The binder covered a surface of a CNP1-like family protein from Propionivibrio that was built mainly from β-strands and bordered by loops and a short stretch of helix. The binder itself was a mostly helical miniprotein of 80 residues. All structures and binding outcomes described here were computational estimates, and none was measured.

Target sequence: MPAYPKQGSLIAFPVGIRTDITFLIDGETLSVGKDGVIRYVLVIVSAQGARNVSFEGMRCQTGERRLYATGRSDGTWSMARSDQWVKVRGSRSSHHVELFLNYFCTIGAPAIVTPEAARRVLLKGGAVEGAR

Starting binder sequence: MKYNVYDYTYENLAKVLVKLRKQSPELYEKLVKSSVDDLIDDVAGDNSPDQIEEMAKAGEPLSEERIDDGIAQIKELMKQ

This is the structural model for those sequences.
């Protein structure tokens, strides 16, 4: 399990035109495994201060994501019961679609190969410079 | 804010879903199958009803008004 995210390691990314929800990835624990799975800690903060923390995985080859754990209010991990991979689907203001299309993946493969490359893409605001 | 389930933590969303399922099992099943929101899917799709009830016990209690507001927001989301 990754360390619970620290404020100083979080990198924000935009999702559509939303300004009322803050979406962040923990740049310190972001990884790309030898199995091709991008594993990341996601933090979502609403304008009213509700904070959701999750540990997730993404497969670029199949366009799938998986929930590994959710963060409890006391700062501990609650392991997800399901081990199923689900399709990353177009939805209204979906942050998973944003990560898949613009940050983590190229066609059928990770756009990132190292944690440093992943942090660099997040900080630049996307994997495809001309698409922005 | 319309259609904003992100104002609910995972634990509080579980509280909302417990009441929704008790009120209308049919609507709850429709919600789970419709896949309209990733946070709802992460709570309702990855957990059994018993697991969701356990999640709902965590954190500070949520008022019945906030729970009912959450149910209303979910119903609005499903109209799309």
């Amino acid at each position: 399990m990754p360390a619970y995210p620290k404020q100083g390691s979080l990198i924000a990314f935009p999702v559509g035109i939303r300004t009322d929800i803050t979406f962040l990835i923990d740049g310190e624990t972001l990884s790309v495994g030898k199995d091709g799975v991008i594993r990341y800690v996601l933090v979502i903060v609403s304008a009213q201060g509700a904070r959701n923390v999750s540990f997730e995985g993404m497969r670029c080859q199949t366009g799938e994501r998986r929930l590994y754990a959710t963060g409890r209010s006391d700062g501990t991990w609650s392991m997800a019961r399901s081990d199923q991979w689900v399709k990353v689907r177009g939805s209204r203001s979906s942050h998973h679609v944003e990560l898949f299309l613009n940050y983590f993946c190229t066609i059928g493969a990770p756009a990132i190969v190292t944690p440093e490359a992943a942090r660099r893409v997040l900080l630049k605001g996307g994997a495809v410079e001309g698409a922005r | 804010m319309k259609y904003n389930v992100y104002d609910y933590t995972y634990e509080n969303l579980a509280k909302v879903l417990v009441k929704l399922r008790k009120q209308s099992p049919e609507l709850y099943e429709k919600l789970v199958k419709s896949s309209v929101d990733d946070l709802i899917d992460d709570v309702a799709g990855d957990n059994s009803p018993d697991q969701i009830e356990e999640m709902a016990k965590a954190g500070e209690p949520l008022s019945e008004e906030r729970i009912d507001d959450g149910i209303a927001q979910i119903k609005e989301l499903m109209k799309q």

At the outset, binder residues 6 to 11 ran along the target from I21 and F23, past N52, to S73. The binder's third helix presented D38 and D42 to target R65, and D46 to target S82. Each trial altered the current lead, initially this starting design, and was compared with it.

Trial 1 substituted D to G at position 38, and predicted binding was reduced. Binder D38 had formed a salt bridge with target R65 and a hydrogen bond with H96. Glycine could offer neither and tends to destabilize helices. Either effect might have mattered, but the variant could not be placed reliably on the target.

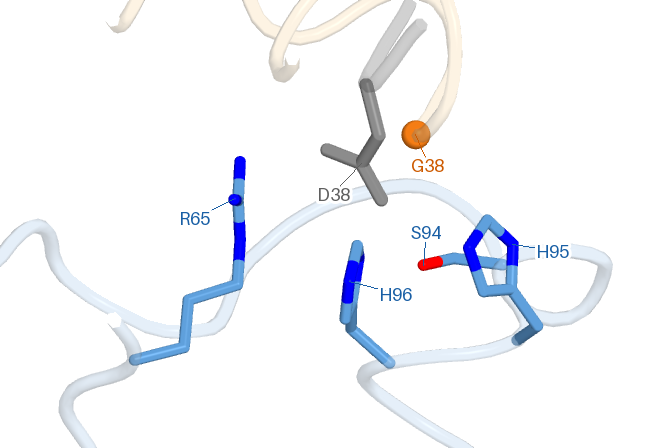
D to G at position 38 near target R65, H95 and H96, with the old side chain gray, the new residue orange and target residues blue. Here and below, any dashes link polar atoms that lie close in one sampled model; some don't hold up in repeat predictions, and the text doesn't count them.

Trial 2 combined E to D at position 11 with D to N at position 38, and ranked lower. The shorter acid may have failed to reach target S73, while the neutral amide could not keep the salt bridge to target R65. The modelled complex was too uncertain to test either idea.

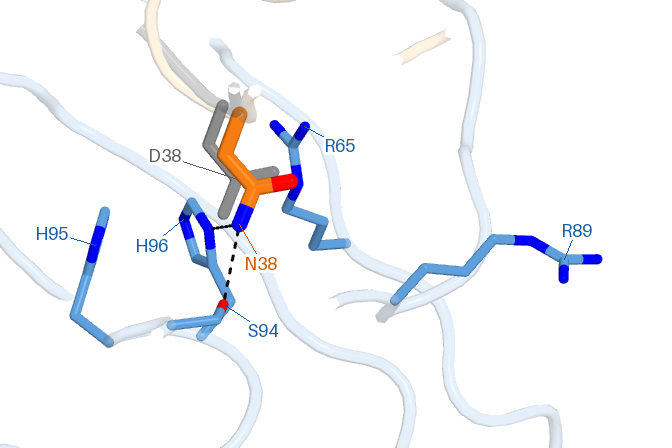
D to N at position 38, with target R65, S94, H95 and H96.

In trial 3, Y to F at position 6 and T to F at position 9 were predicted to weaken binding greatly. The first removed the hydroxyl that bonded to target H95, and the second put a bulky ring where threonine had met target A50. No dependable binding arrangement emerged, and the two effects could not be separated.

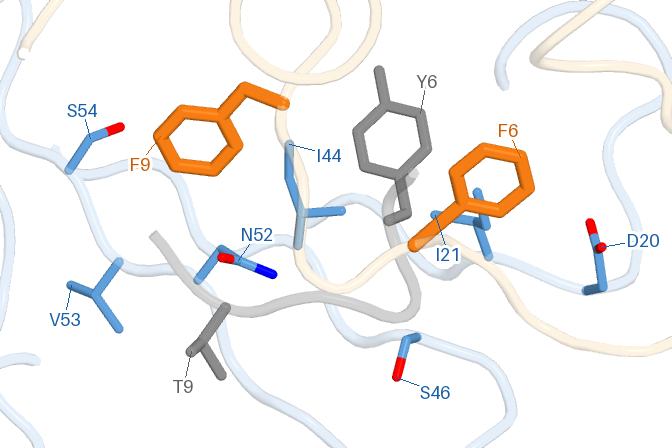
Y to F at position 6 and T to F at position 9, with target I21, I44, S46 and N52.

Trial 4 introduced Y to D at position 6, Y to I at position 10, E to S at position 11 and D to Q at position 42. It ranked far lower, and its placement was uncertain. Burying a charge among target I21, F23 and I44 would probably be costly, although the other substitutions also altered residues facing target N52, S73 and R65.

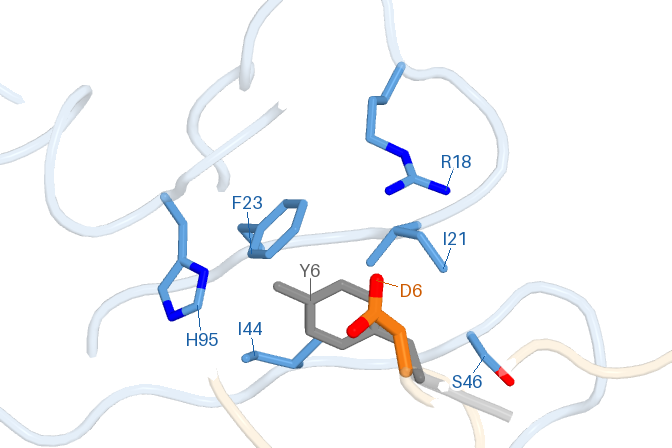
Y to D at position 6, overlaid on the earlier design's pose, with target I21, F23, I44 and H95.

With Y to N at position 10 in trial 5, predicted affinity was lower. The tyrosine had rested against target N52 and T70 while making a backbone hydrogen bond to N52. Asparagine presumably covered less of this surface, though the variant's position was too doubtful to confirm it.

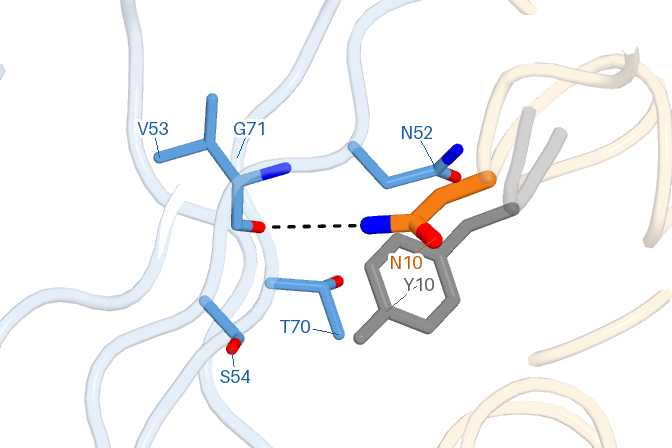
Y to N at position 10, with target N52, S54 and T70.

Trial 6, D to Y at position 46, was predicted to strengthen binding. The aspartate had contacted only target S82. Tyrosine lay against R66, L67, A80, S82 and Q84, bonded to the backbone of Q84, and made main-chain hydrogen bonds with R81 and S82. The ring apparently filled an underused site, outweighing the loss of the salt bridge from binder D38 to target R65. This variant became the current lead.

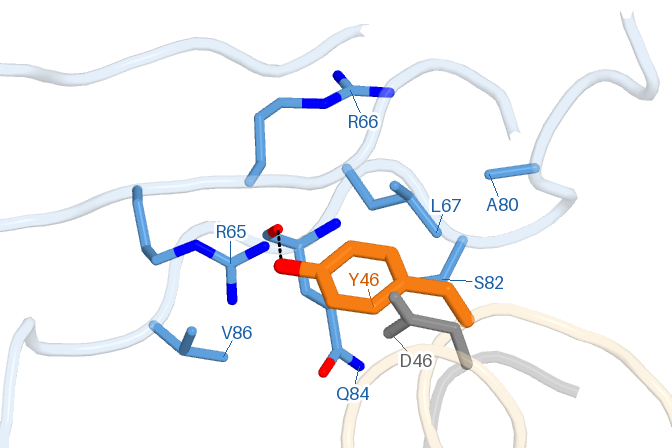
D to Y at position 46, with target R66, L67, A80, S82 and Q84.

Trial 7 tested Y to Q at position 46 and ranked lower. Glutamine touched target L67 and hydrogen-bonded to S82, but no longer engaged R66, A80 or Q84. A flexible polar chain seemed a poor replacement for the broad ring.

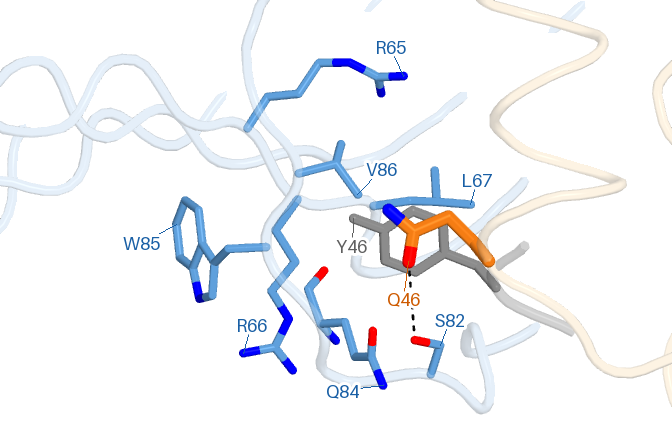
Y to Q at position 46, with target R66, L67, S82 and Q84.

Trial 8 paired Y to I at position 10 with Y to S at position 46, and predicted binding was sharply reduced. Isoleucine kept the contacts with target N52 and T70, whereas serine merely grazed L67, R81 and S82. Binder Y6 also lost touch with target F23. The emptied site at position 46 was a plausible cause, but was not isolated.

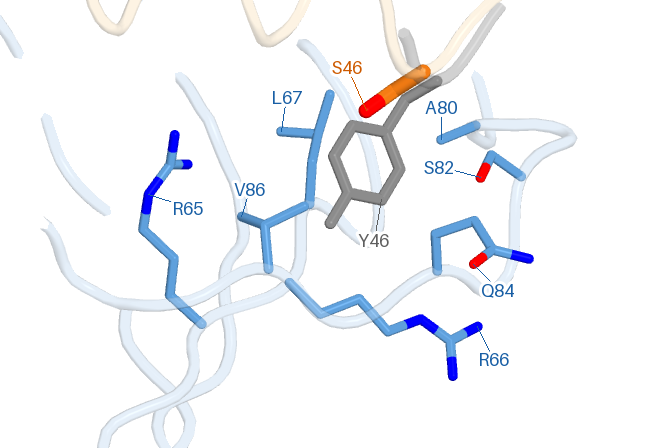
Y to S at position 46, with target L67, A80, S82 and Q84.

Trial 9 made the substitutions D to T at position 7, T to L at position 9, D to Y at position 42 and Y to V at position 46. Predicted affinity was much lower. The variant gave up the acids facing target S46 and R65 as well as the ring beside L67. With no credible docking geometry, the loss could not be apportioned.

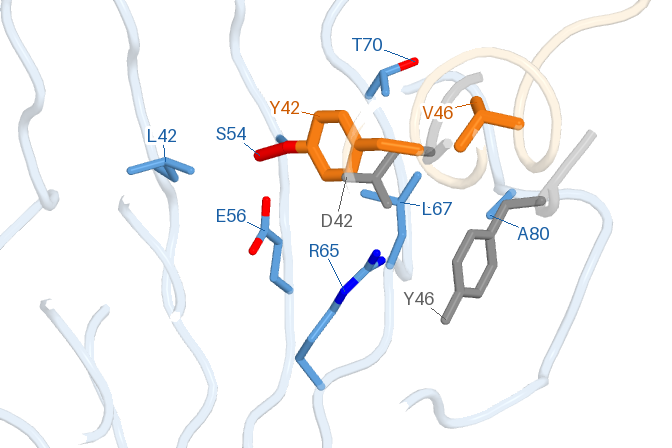
Y to V at position 46 and D to Y at position 42, with target E56, R65, L67 and A80.

In trial 10, D to E at position 38 and D to N at position 42 were expected to enhance affinity. Binder E38 stayed against target H95 and H96 and kept a hydrogen bond to S94. Binder D42 had paired with target R65 but also sat near the like-charged E56, whereas asparagine hydrogen-bonded to R65 without that repulsion. This relief may have explained the gain, although neither substitution was tested alone. Both were carried forward.

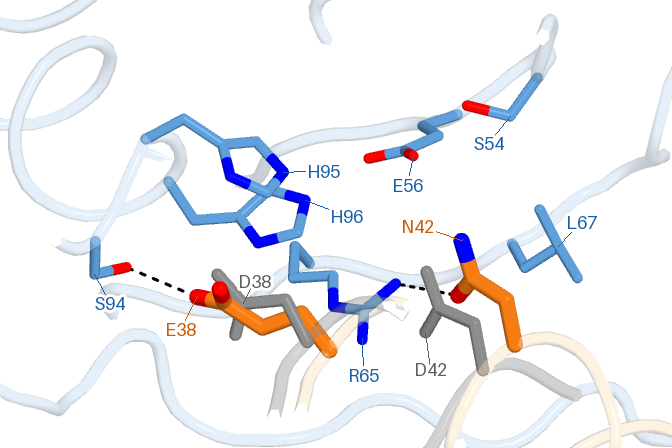
D to E at position 38 and D to N at position 42, with target E56, R65, S94 and H96.

Trial 11, E to L at position 11, was predicted to weaken binding. Glutamate had hydrogen-bonded to both the side chain and the backbone of target S73. Leucine made no persistent contact, suggesting that this loop called for a polar partner.

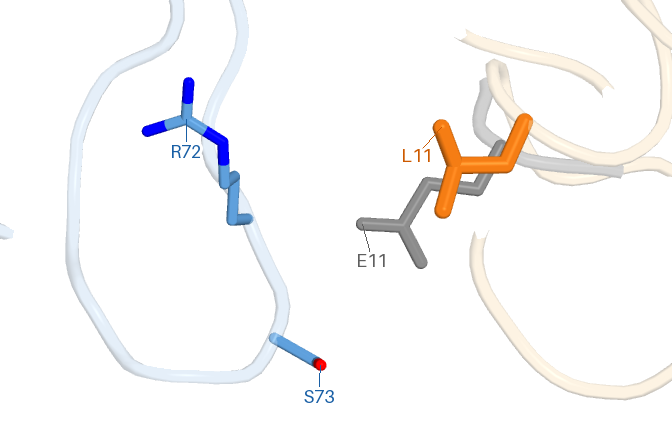
E to L at position 11, with target R72 and S73.

In trial 12, Y to V at position 46 ranked far lower. Valine retained only the contact with target S82, and neighboring binder G45 lost its backbone hydrogen bond to target Q84. Hydrophobicity alone appeared insufficient without the ring's reach, and valine's poor fit in helices may have added to the cost.

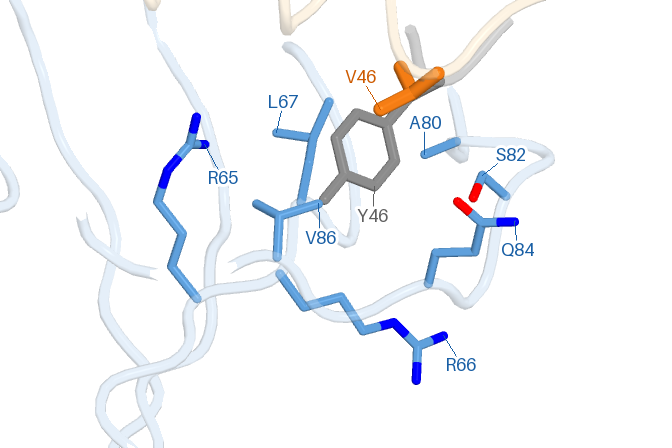
Y to V at position 46, with target R66, L67, S82 and Q84.

Trial 13 changed Y to H at position 10, which was expected to reduce affinity. Histidine kept the contacts with target N52 and T70 and added hydrogen bonds to N52 and the backbones of V53 and G71. Binder N42 lost its bond to target R65, but the local contacts did not explain the decline.

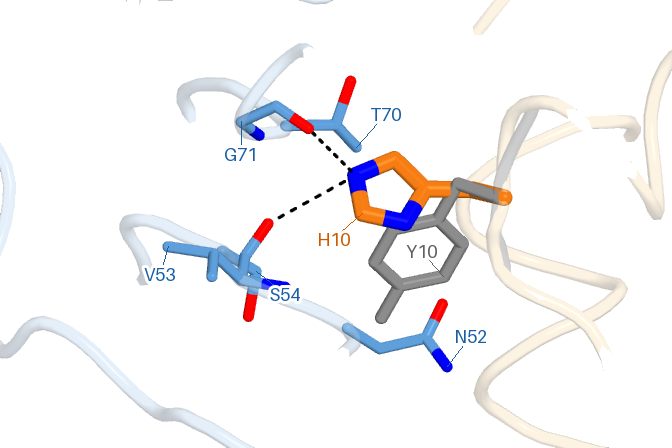
Y to H at position 10, with target N52, V53, T70 and G71.

Predicted binding was reduced by Y to L at position 6 in trial 14. Tyrosine had spanned target R18, I21, F23 and I44, while leucine reached only I21. This largely hydrophobic patch seemed to need a wider, flatter side chain.

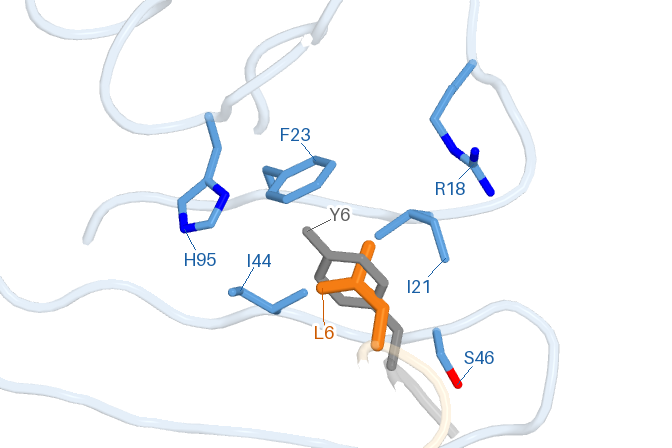
Y to L at position 6, with target R18, I21, F23 and I44.

Trial 15 substituted N to Y at position 47, and predicted affinity was higher. Asparagine, in the loop after the third helix, had only brushed target M79, A80 and R81. Tyrosine settled against L67, T70, S78, M79 and A80, hydrogen-bonding to the T70 side chain and the backbones of T70 and S78. The site apparently suited a large ring with a polar tip, and the variant became the current lead.

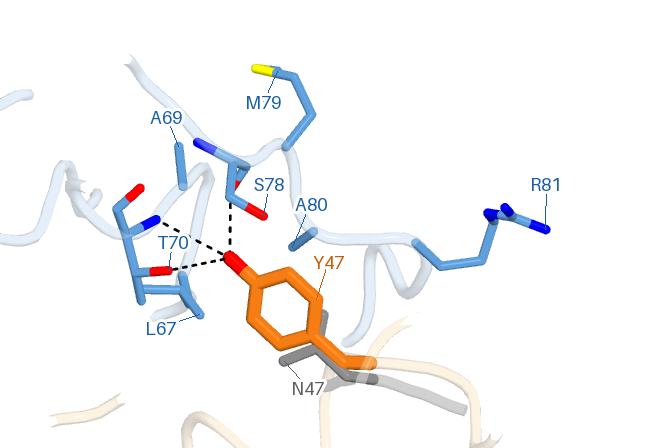
N to Y at position 47, with target L67, T70, S78, M79 and A80.

With D to E at position 7 and S to P at position 35 in trial 16, predicted binding was essentially unchanged. The longer acid kept the hydrogen bond to target S46 and added bonds to the backbones of A47 and Q48, without evident benefit. Position 35 had no lasting target contact in either form. The current lead was retained.

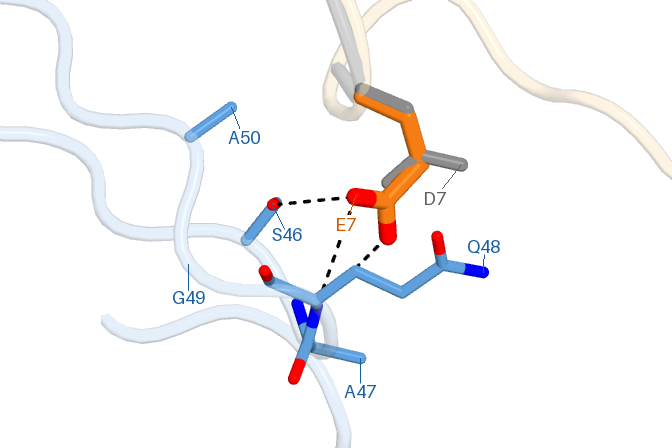
D to E at position 7, with target S46, A47 and Q48.

Trial 17 combined Y to S at position 6, Y to A at position 10, E to Q at position 38 and Y to F at position 47, and ranked far lower. It removed the rings facing target I21 and N52, the charge beside H96 and the hydroxyl near T70. The complex could not be modelled with confidence, and no single substitution could be blamed.

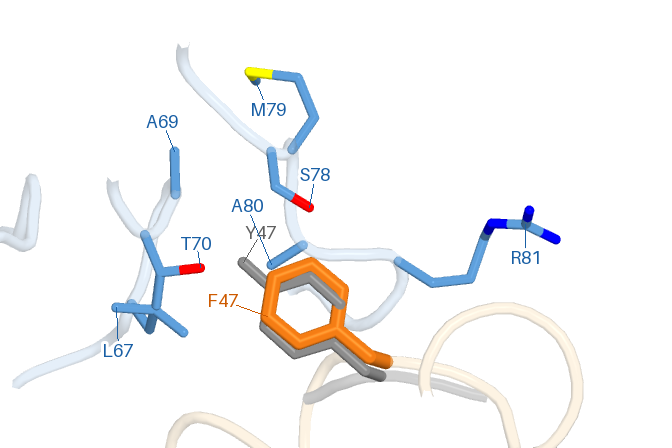
Y to F at position 47, overlaid on the earlier design's pose, with target L67, T70, S78 and M79.

Trial 18 brought together Y to F at position 6, D to E at position 7, S to P at position 35 and E to A at position 38. Predicted binding was improved. Phenylalanine kept the contacts with target R18, I21, F23 and I44 and also met H95, while binder E7 and P35 behaved as in trial 16. Alanine lost the hydrogen bond to target S94 and only skimmed the surface, and binder L77 gained a backbone bond to target R92. The neutral result of trial 16 pointed toward position 6 or 38 without distinguishing them. All four substitutions entered the current lead.

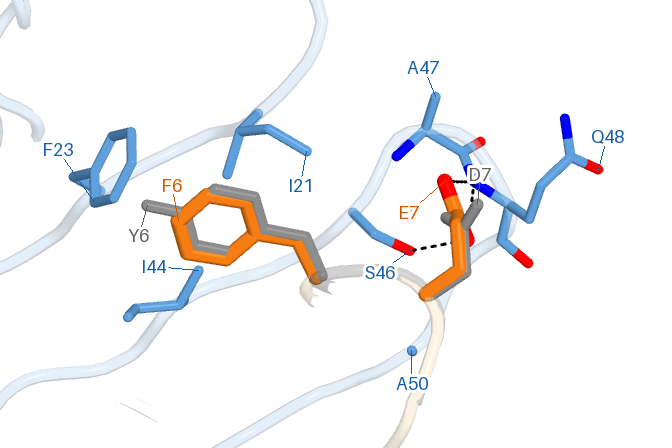
Y to F at position 6 and D to E at position 7, with target I21, F23, I44, S46 and Q48.

Trial 19 made P to A at position 35 and Y to N at position 46, and ranked lower. Position 35 still made no stable contact. Asparagine bonded to target R81 and S82 and touched L67, but left R66, A80 and Q84 uncovered. Given the earlier results at position 46, losing the ring was the likelier cause.

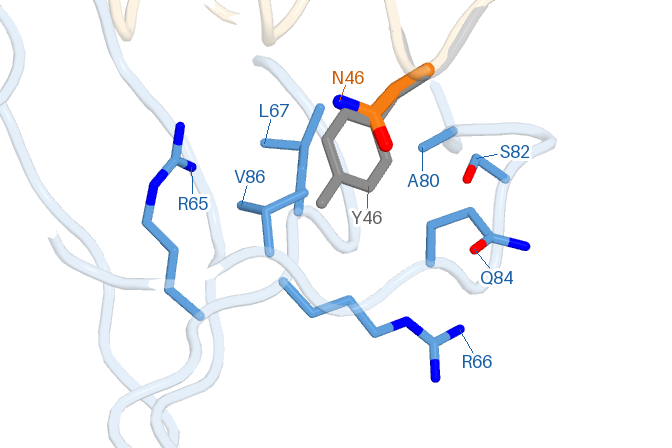
Y to N at position 46, with target R66, L67, A80, S82 and Q84.

The design from trial 18 was the best overall. It ranked far higher than the start, had a confidently predicted interface, and carried the new residues F6, E7, P35, A38, N42, Y46 and Y47.

Final binder sequence: MKYNVFEYTYENLAKVLVKLRKQSPELYEKLVKSPVDALIDNVAGYYSPDQIEEMAKAGEPLSEERIDDGIAQIKELMKQ

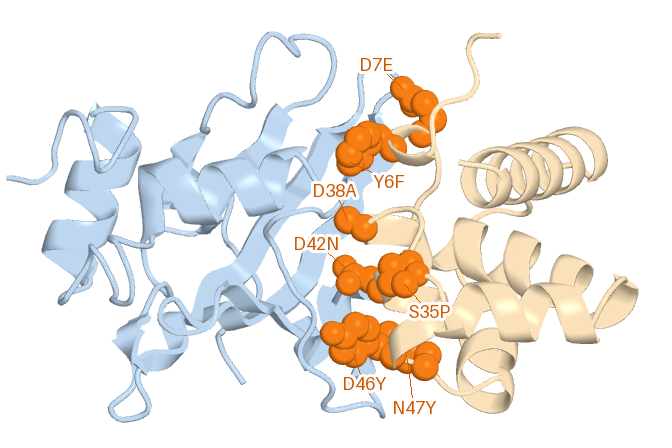
The final complex, with the target pale blue, the binder pale orange and side chains that differ from the start shown as orange spheres.

The predictions favored a binder anchored by aromatic side chains. The clearest preferences were tyrosine at position 46, between target R66, L67 and the loop from A80 to Q84, and tyrosine at position 47, against target T70 and S78 to A80. They also favored phenylalanine or tyrosine at position 6, over target I21, F23 and I44, and tyrosine at position 10, beside target N52 and T70.

Around these anchors, the predictions supported glutamate at position 11 for target S73, either acid at position 7 for target S46 and, less certainly, neutral asparagine at position 42 near target E56 and R65. Position 38 did not need a charge in the best design, although glycine there fared poorly in the starting one. The choices to avoid were smaller residues in place of the rings at positions 6, 10 and 46, and leucine at position 11. Extra hydrogen bonds alone did not reliably raise predicted affinity.